Designing a nanobody against an actinomycete glutathione S-transferase domain protein

A phenylalanine sits on one of the target's helices, next to an arginine and near a proline-rich loop. This is the site where a 118-residue nanobody meets a glutathione S-transferase domain protein from Actinomycetes. All structures and outcomes here are computed predictions, not laboratory measurements.

Target sequence: MIFHLAFVADWDAAQAPGEYTVSTRGASLADVGFIHCSTAEQWRGVRERFYADVLAADLVLLSIDPTGLDVRHEPPAPGAEELFPHLYGPLPVSAVTGTAPVE

Starting nanobody: QVQLQESGGGLVQPGGSLRLSCIASGRISYNYIIGWFRQVPGKERTFVSGILWAVGETYYVNSVKGRFTISRDRAKNTVYLQMNSLKPEDTAVYYCAASIYGSPKAYWGQGTQVTVSS

Computed backbone of the complex, before any changes:
């Protein structure tokens, strides 16, 4: 099980096409080459560092079943030591097994 | 798109100090990490220090902790590296790098030479 912090508006927009293609805030799958995801232990730290200015009501936590997806555990930036799950390809809405408020 | 320009390198005696600057042109978004790498000829670039642009959280490789201080001035789009108690082992080309956190791609400056020699 891997996780992704999504803007509610982006998650809502993914429903009709059946695919979610945002990598991280301000960057698409096409821009980055993968969707940046988190383990259960990592997503709160991502929120604190990169989404602290965003109201909790504007975010949703996606729970993702990685089965059949191209997920690689890689550093998020040059020189970083911590590994994060990166999903190479669009996230099918059907792979999201749950959503949760960020509170 | 971000362009980076370093300055402040030079020749200094052991125990001396230098302050490097990295001026970014272009828009730096909330989720950028900006920092410094260094490279000795024939070796790979290695991480020195980084700062999260928006929140100001800092990171250092162990060999520079207590001697180097990274900071940023958001109004001037500038990152600084204050290097104190310099050692011959700190001799390298220092590169400024910027990336969106979560991306393996980075924008790089052209580098500034730091030489620590008696």
């Amino acid at each position: 099980m891997i996780f992704h912090l999504a803007f509610v508006a982006d998650w809502d927009a993914a429903q009709a096409p059946g695919e979610y293609t945002v990598s991280t805030r301000g960057a698409s799958l096409a821009d980055v080459g993968f969707i940046h995801c988190s383990t259960a232990e990592q997503w709160r730290g991502v929120r604190e560092r990169f989404y602290a200015d965003v109201l909790a009501a504007d975010l949703v936590l996606l729970s993702i079943d990685p089965t059949g997806l191209d997920v690689r555990h890689e550093p998020p930036a040059p020189g970083a030591e911590e590994l994060f799950p990166h999903l190479y390809g669009p996230l099918p809405v059907s792979a999201v097994t749950g959503t949760a408020p960020v509170e | 798109q971000v362009q980076l320009q370093e300055s402040g390198g030079g020749l200094v005696q052991p125990g001396g100090s230098l302050r490097l600057s990295c001026i970014a042109s272009g828009r730096i978004s909330y989720n950028y990490i900006i920092g410094w790498f260094r490279q000795v000829p024939g070796k790979e670039r290695t991480f020195v220090s980084g700062i999260l642009w928006a929140v100001g959280e800092t990171y250092y490789v162990n060999s520079v902790k207590g001697r180097f201080t990274i900071s940023r001035d958001r109004a001037k789009n500038t990152v600084y590296l204050q290097m104190n108690s310099l050692k011959p082992e700190d001799t390298a080309v220092y590169y400024c790098a910027a990336s969106i956190y979560g991306s393996p791609k980075a924008y790089w400056g052209q580098g500034t030479q730091v030489t620590v020699s008696s």

Numbering runs sequentially along each chain and follows no antibody scheme. The binder's CDR1 loop lies against the target's R25, F50 and D53, its CDR2 against R49 and F50, and its CDR3 against F34, F50, P76 and P78. Two binder framework residues, F37 and F47, cover the target's P78 and G79. Each candidate makes replacements in the working design, the best nanobody so far, and is compared with it.

The first candidate changes N to I at position 31 in CDR1 and Y to L at position 101 in CDR3. N31 lies against the target's R25 and hydrogen-bonds to its backbone, while Y101 touches the target's F50 and P76. Modelling suggests much poorer binding, and no reliable pose emerges. A polar group and an aromatic ring disappear together, so neither can be blamed alone.

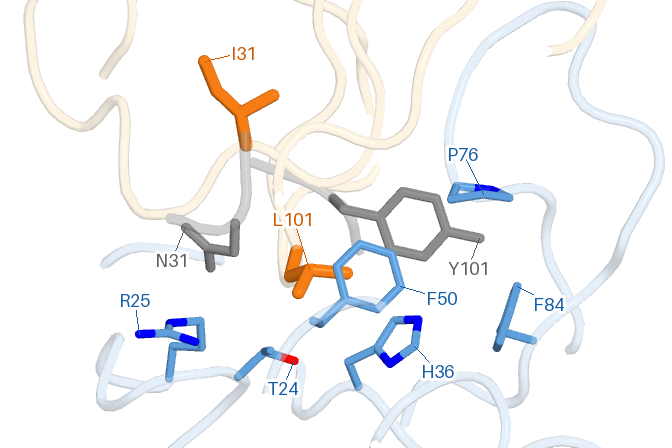
N to I at position 31 and Y to L at position 101, with old side chains gray, new ones orange, and the target's T24, R25, H36, F50, P76 and F84 blue. In every panel, a dashed line is a polar contact in that particular model; the discussion ignores those that don't recur across predictions.

Next comes Y to F at position 59 in CDR2, where the tyrosine hydrogen-bonds to the target's R49. The prediction is essentially no change in binding, and the working design stays. F59 has no lasting target contact, so that hydrogen bond appears to contribute little.

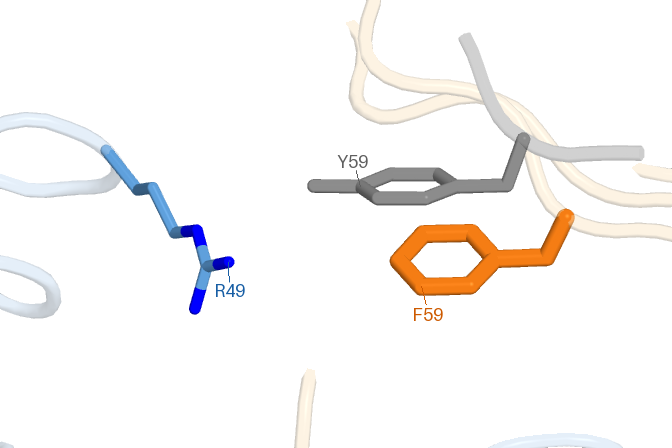
Y to F at position 59, beside the target's R49.

Another candidate pairs Y to I at position 101 with S to Y at position 103. Y101 rests on the target's F50 and P76, and S103 forms a backbone-to-backbone hydrogen bond with P76. Per the model, the pair probably impairs recognition severely. The binder cannot be placed with confidence, perhaps because a ring is missing at 101, because one crowds 103, or both.

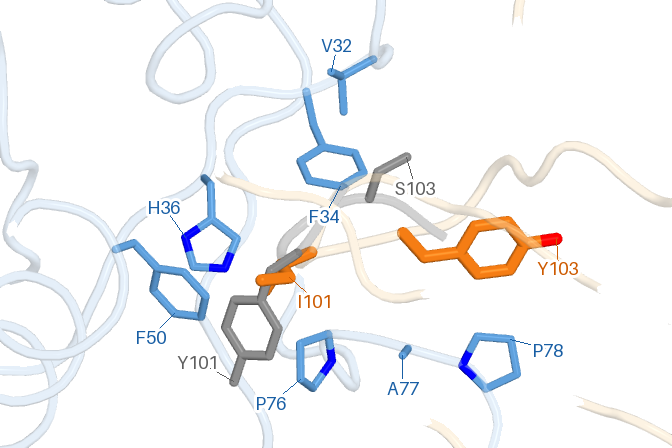
Y to I at position 101 and S to Y at position 103, near the target's V32, F34, F50 and P76.

N to V at position 31 alters only the asparagine bonded to the backbone of the target's R25. With this replacement, predicted affinity falls sharply, and no dependable pose remains. Valine is similar in size but its side chain cannot hydrogen-bond, which suggests that the amide matters.

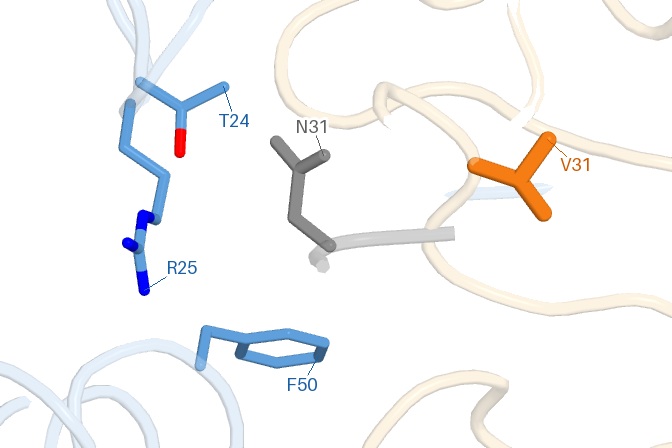
N to V at position 31, laid onto the earlier design's pose beside the target's T24, R25 and F50.

The next candidate combines Y to N at position 59 with P to G at position 104 in CDR3. Y59 bonds to the target's R49, and P104 leans on its F34. Adding these replacements greatly improves the modelled grip, and both enter the working design. N59 makes no lasting contact, but G104 forms a backbone hydrogen bond with the target's P76. The binder's Y101 gains a bond to the target's H36, while its Y30 leaves R25. Glycine has the backbone NH that proline lacks and bends more freely, a plausible explanation, though the two replacements are not separated here.

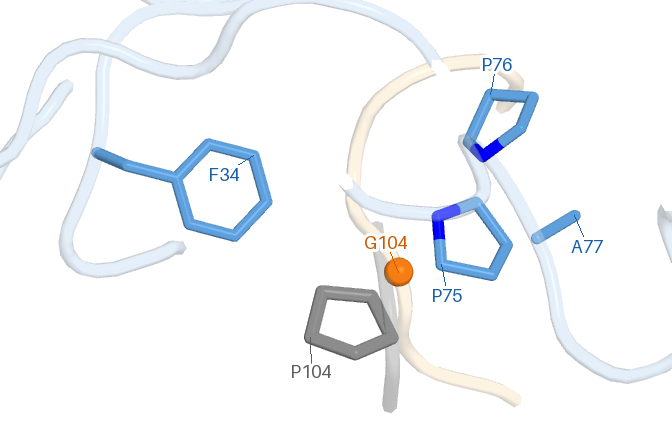
P to G at position 104, near the target's F34, P75, P76 and A77.

G to I at position 102 replaces another CDR3 residue whose backbone bonds to the target's P76. The computed change in binding is a large decrease, with no trustworthy pose. Such a close backbone approach probably leaves no room for a branched side chain, or needs a bend that glycine makes easily.

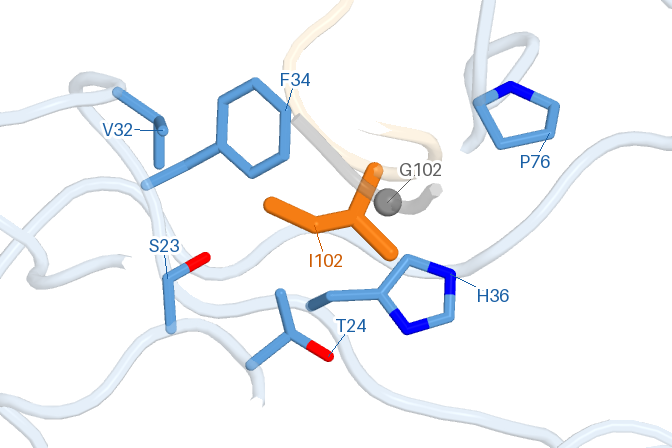
G to I at position 102, among the target's S23, T24, V32, F34, H36 and P76.

I to S at position 100 changes a CDR3 residue that only grazes the target's T24, R25 and P76. Modelling points to far weaker binding. S100 brushes P76 alone, and two hydrogen bonds to the target's backbone vanish: binder N31 to R25, and binder K105 to D31. The isoleucine may hold the binder's loops in shape, so light contact need not mean a minor role.

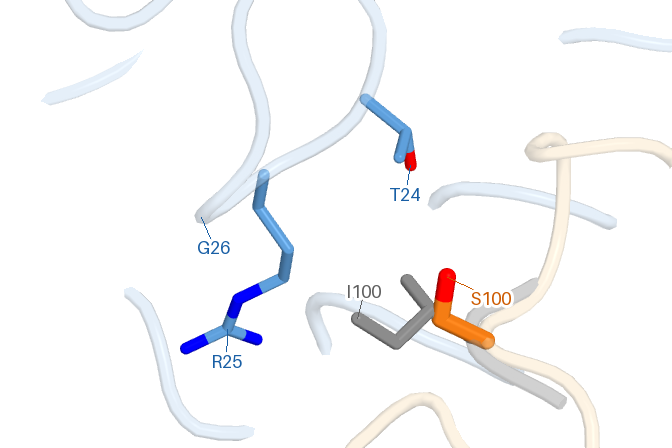
I to S at position 100, near the target's T24, R25 and G26.

A further candidate takes A to S at position 54 in CDR2 and G to P at position 104. A54 has no regular target contact, and G104 bonds to the target's P76. The result is a much worse predicted binder. S54 gains a hydrogen bond to the backbone of the target's R49, while P104 trades the P76 bond for contact with F34. The binder also loses the Y101 bond to H36, I33's contact with F50 and F37's with G79. Proline is the likelier cause, although the serine may contribute.

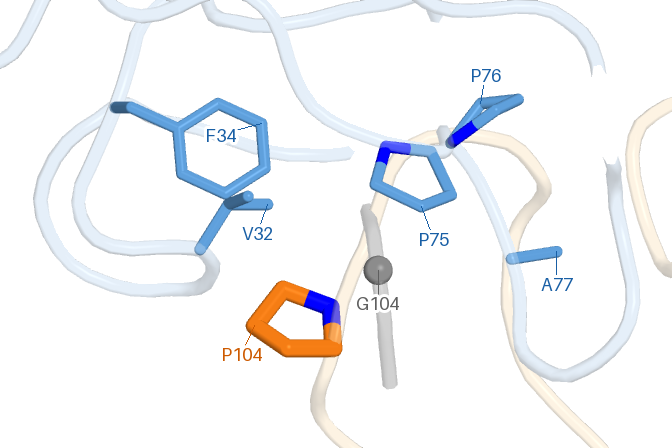
G to P at position 104, near the target's V32, F34, P75, P76 and A77.

G to I at position 104 changes that P76-bonded glycine alone. According to the model, recognition probably suffers badly. I104 settles against the target's F34 without the P76 bond, and binder A106 leaves P78. New contacts from binder Y30, N31 and I100 to the target's R25, T24 and A27 do not compensate. Isoleucine has a backbone NH, so glycine's advantage probably also involves its small size or flexibility.

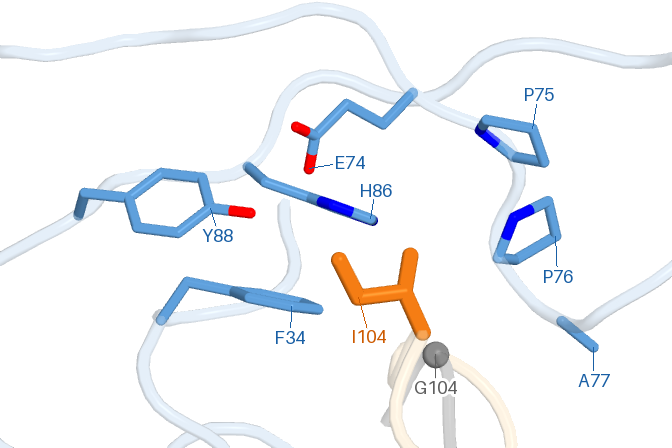
G to I at position 104, near the target's F34, P75, P76, A77 and H86.

L to N at position 52 replaces a CDR2 leucine lying against the target's R49 and F50. Here the expected affinity drops steeply. N52 hydrogen-bonds to the backbone of R49, but the packing is gone, and binder Y101 loses the target's H36 and V46. A new polar bond seems a poor exchange for nonpolar cover on the F50 ring.

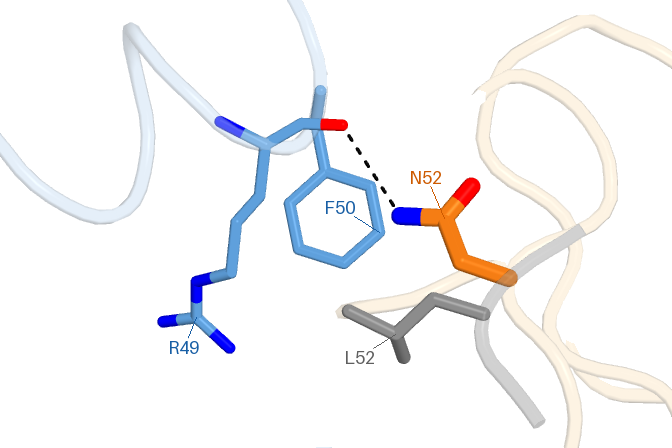
L to N at position 52, beside the target's R49 and F50.

N to D at position 31 alters the asparagine that bonds to the target's R25 backbone and now also touches F50. Putting it into the working design greatly loosens the predicted grip. The aspartate still touches R25 but loses the bond and F50. Binder K105 loses its backbone bond to the target, although Y101 reaches the target's F84. Aspartate resembles asparagine in shape but, like valine, has no side-chain hydrogen-bond donor, which may explain both results.

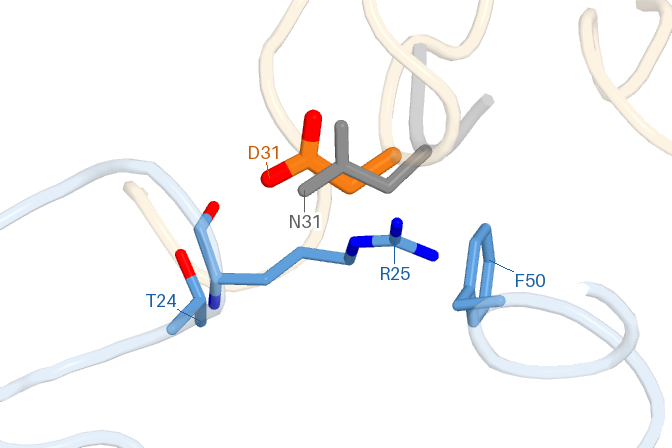
N to D at position 31, near the target's T24, R25 and F50.

Y to F at position 101 removes a single hydroxyl. The tyrosine touches the target's H36, V46, F50 and P76, hydrogen-bonds to H36, and bonds through its backbone to T24. The computed change in binding is a large increase, and F101 joins the working design. It gives up the H36 bond, keeps the other contacts and adds the target's F84. In this largely nonpolar pocket, burying the hydroxyl probably costs more than its bond repays.

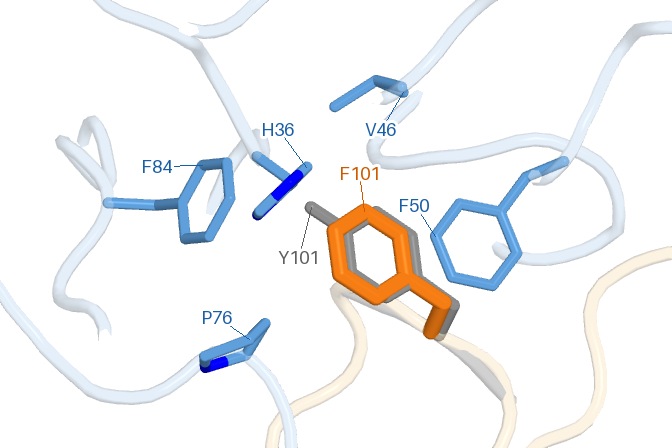
Y to F at position 101, among the target's H36, V46, F50, P76 and F84.

The following candidate joins Y to S at position 30 in CDR1 with F to L at position 101. Y30 covers the target's F50, A52 and D53, and F101 occupies the pocket just described. Modelling suggests far poorer binding and yields no convincing pose. Both rings touch F50, so losing them may strip away much of its cover, though their shares are unknown.

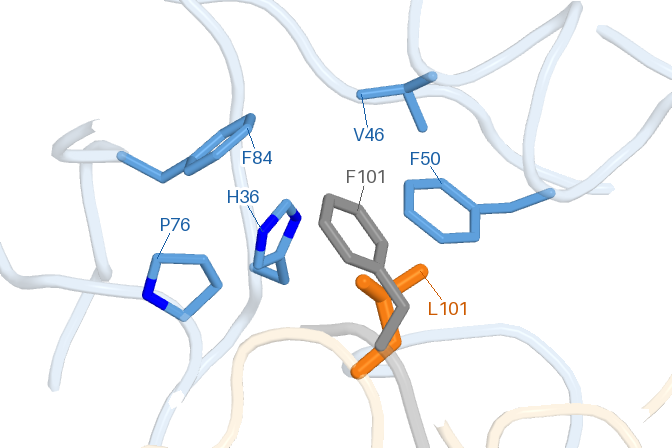
F to L at position 101, among the target's H36, V46, F50, P76 and F84.

I to A at position 33 in CDR1 comes with V to T at position 55 in CDR2. I33 touches the target's F50, and V55 its R49. The prediction is a much worse binder. A33 has no consistent contact, and T55 only skims R49. Shrinking one side chain and making the other polar both plausibly erode nonpolar packing on this helix.

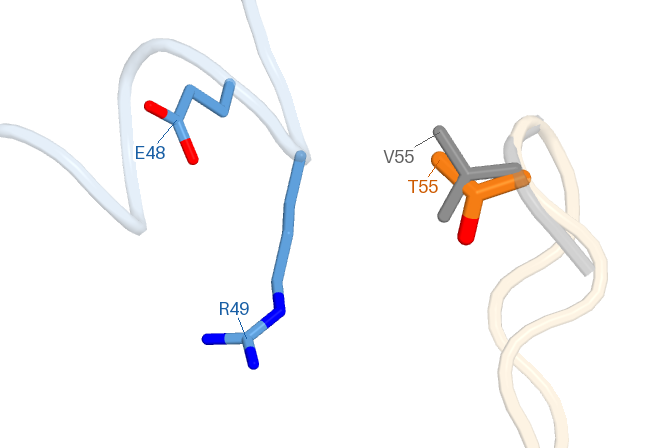
V to T at position 55, beside the target's E48 and R49.

Y to S at position 30 is then paired with S to K at position 103. Y30 lies over the target's F50, A52 and D53, while S103 touches V32 and bonds to the P76 backbone. Per the model, recognition is probably greatly impaired, and the pose is uncertain. The lost ring, or a long charged chain in a close-fitting turn, could each be responsible.

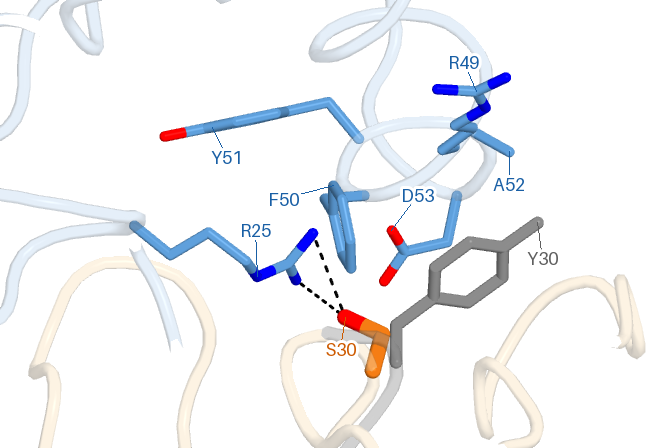
Y to S at position 30, near the target's R25, F50, A52 and D53.

Another pairing is E to L at position 57 in CDR2 and G to S at position 104. E57 lies against the target's R49 and forms a salt bridge with it, and G104 bonds to P76. With these replacements, predicted affinity falls a long way, leaving no reliable pose. Leucine cannot pair with a charge, and even serine may hinder the CDR3 turn, but the effects cannot be separated.

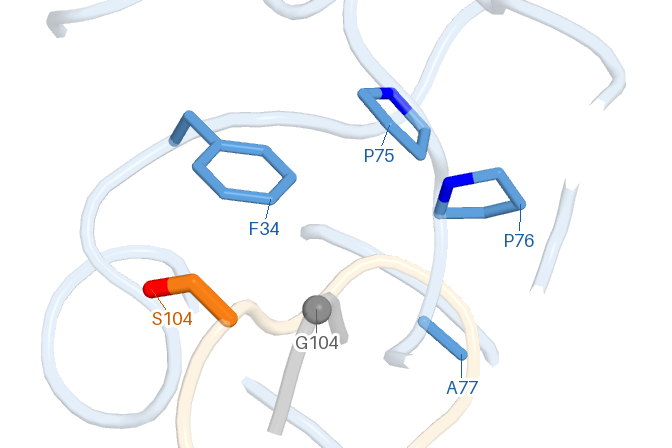
G to S at position 104, near the target's F34, P75, P76 and A77.

F to I at position 101 is combined with K to V at position 105. F101 fills its pocket beside the target's F50, while K105 touches the target's V32 and bonds to the backbone of its D31. Grafting these onto the working design greatly weakens the modelled grip, and no credible pose is found. Isoleucine may fit the pocket less well than a flat ring, and valine lacks lysine's reach and amino group.

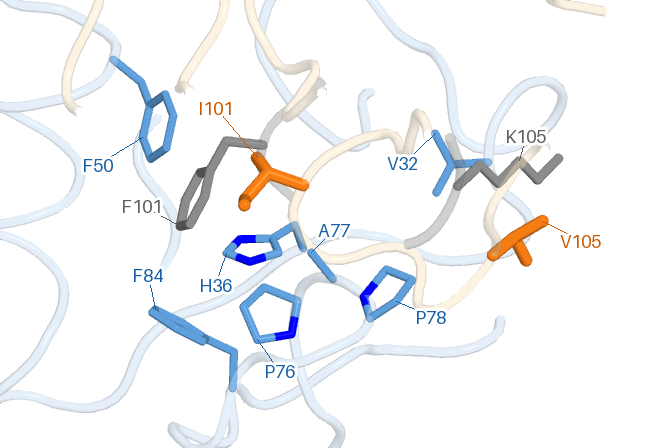
F to I at position 101 and K to V at position 105, near the target's V32, H36, F50, P76 and F84.

N to W at position 31 accompanies E to W at position 57. N31 bonds to the target's R25 backbone and touches F50, and E57 pairs with its R49. The computed change in binding is a large decrease, without a dependable pose. Two bulky rings displace two polar partners, so crowding and lost bonds are both plausible causes.

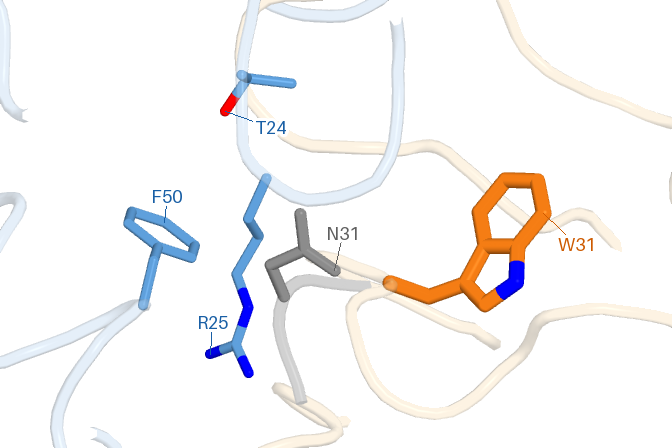
N to W at position 31, near the target's T24, R25 and F50.

The best design overall carries Y to N at position 59, Y to F at position 101 and P to G at position 104. It is predicted to bind far better than the starting nanobody, with a confidently modelled interface.

Final nanobody: QVQLQESGGGLVQPGGSLRLSCIASGRISYNYIIGWFRQVPGKERTFVSGILWAVGETNYVNSVKGRFTISRDRAKNTVYLQMNSLKPEDTAVYYCAASIFGSGKAYWGQGTQVTVSS

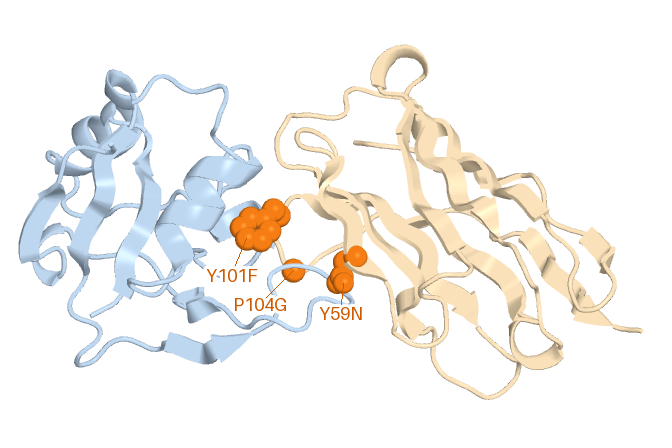
The whole final complex, with the target pale blue, the binder pale orange, and side chains that differ from the start as orange spheres.

For this target, the predictions favor phenylalanine at binder position 101, in the pocket formed by the target's H36, V46, F50, P76 and F84. Tyrosine does less well, and every candidate with leucine or isoleucine there fares poorly, though always with a second replacement. They also favor a compact G102, S103 and G104 turn whose backbone bonds to the target's P76, with I100 as its likely support. Bulk at either glycine is best avoided.

On the target's R49 and F50, the predictions favor nonpolar leucine at binder position 52, and beside its R25 they favor asparagine at position 31 over valine or aspartate. The binder's Y30, I33 and V55 for packing, E57 for its salt bridge and K105 for its backbone bond look worth keeping, although they, like S103, are changed only in pairs. Position 59 appears to need no target contact. Above all, the predictions discourage trading nonpolar packing around the target's F50 for an extra side-chain hydrogen bond.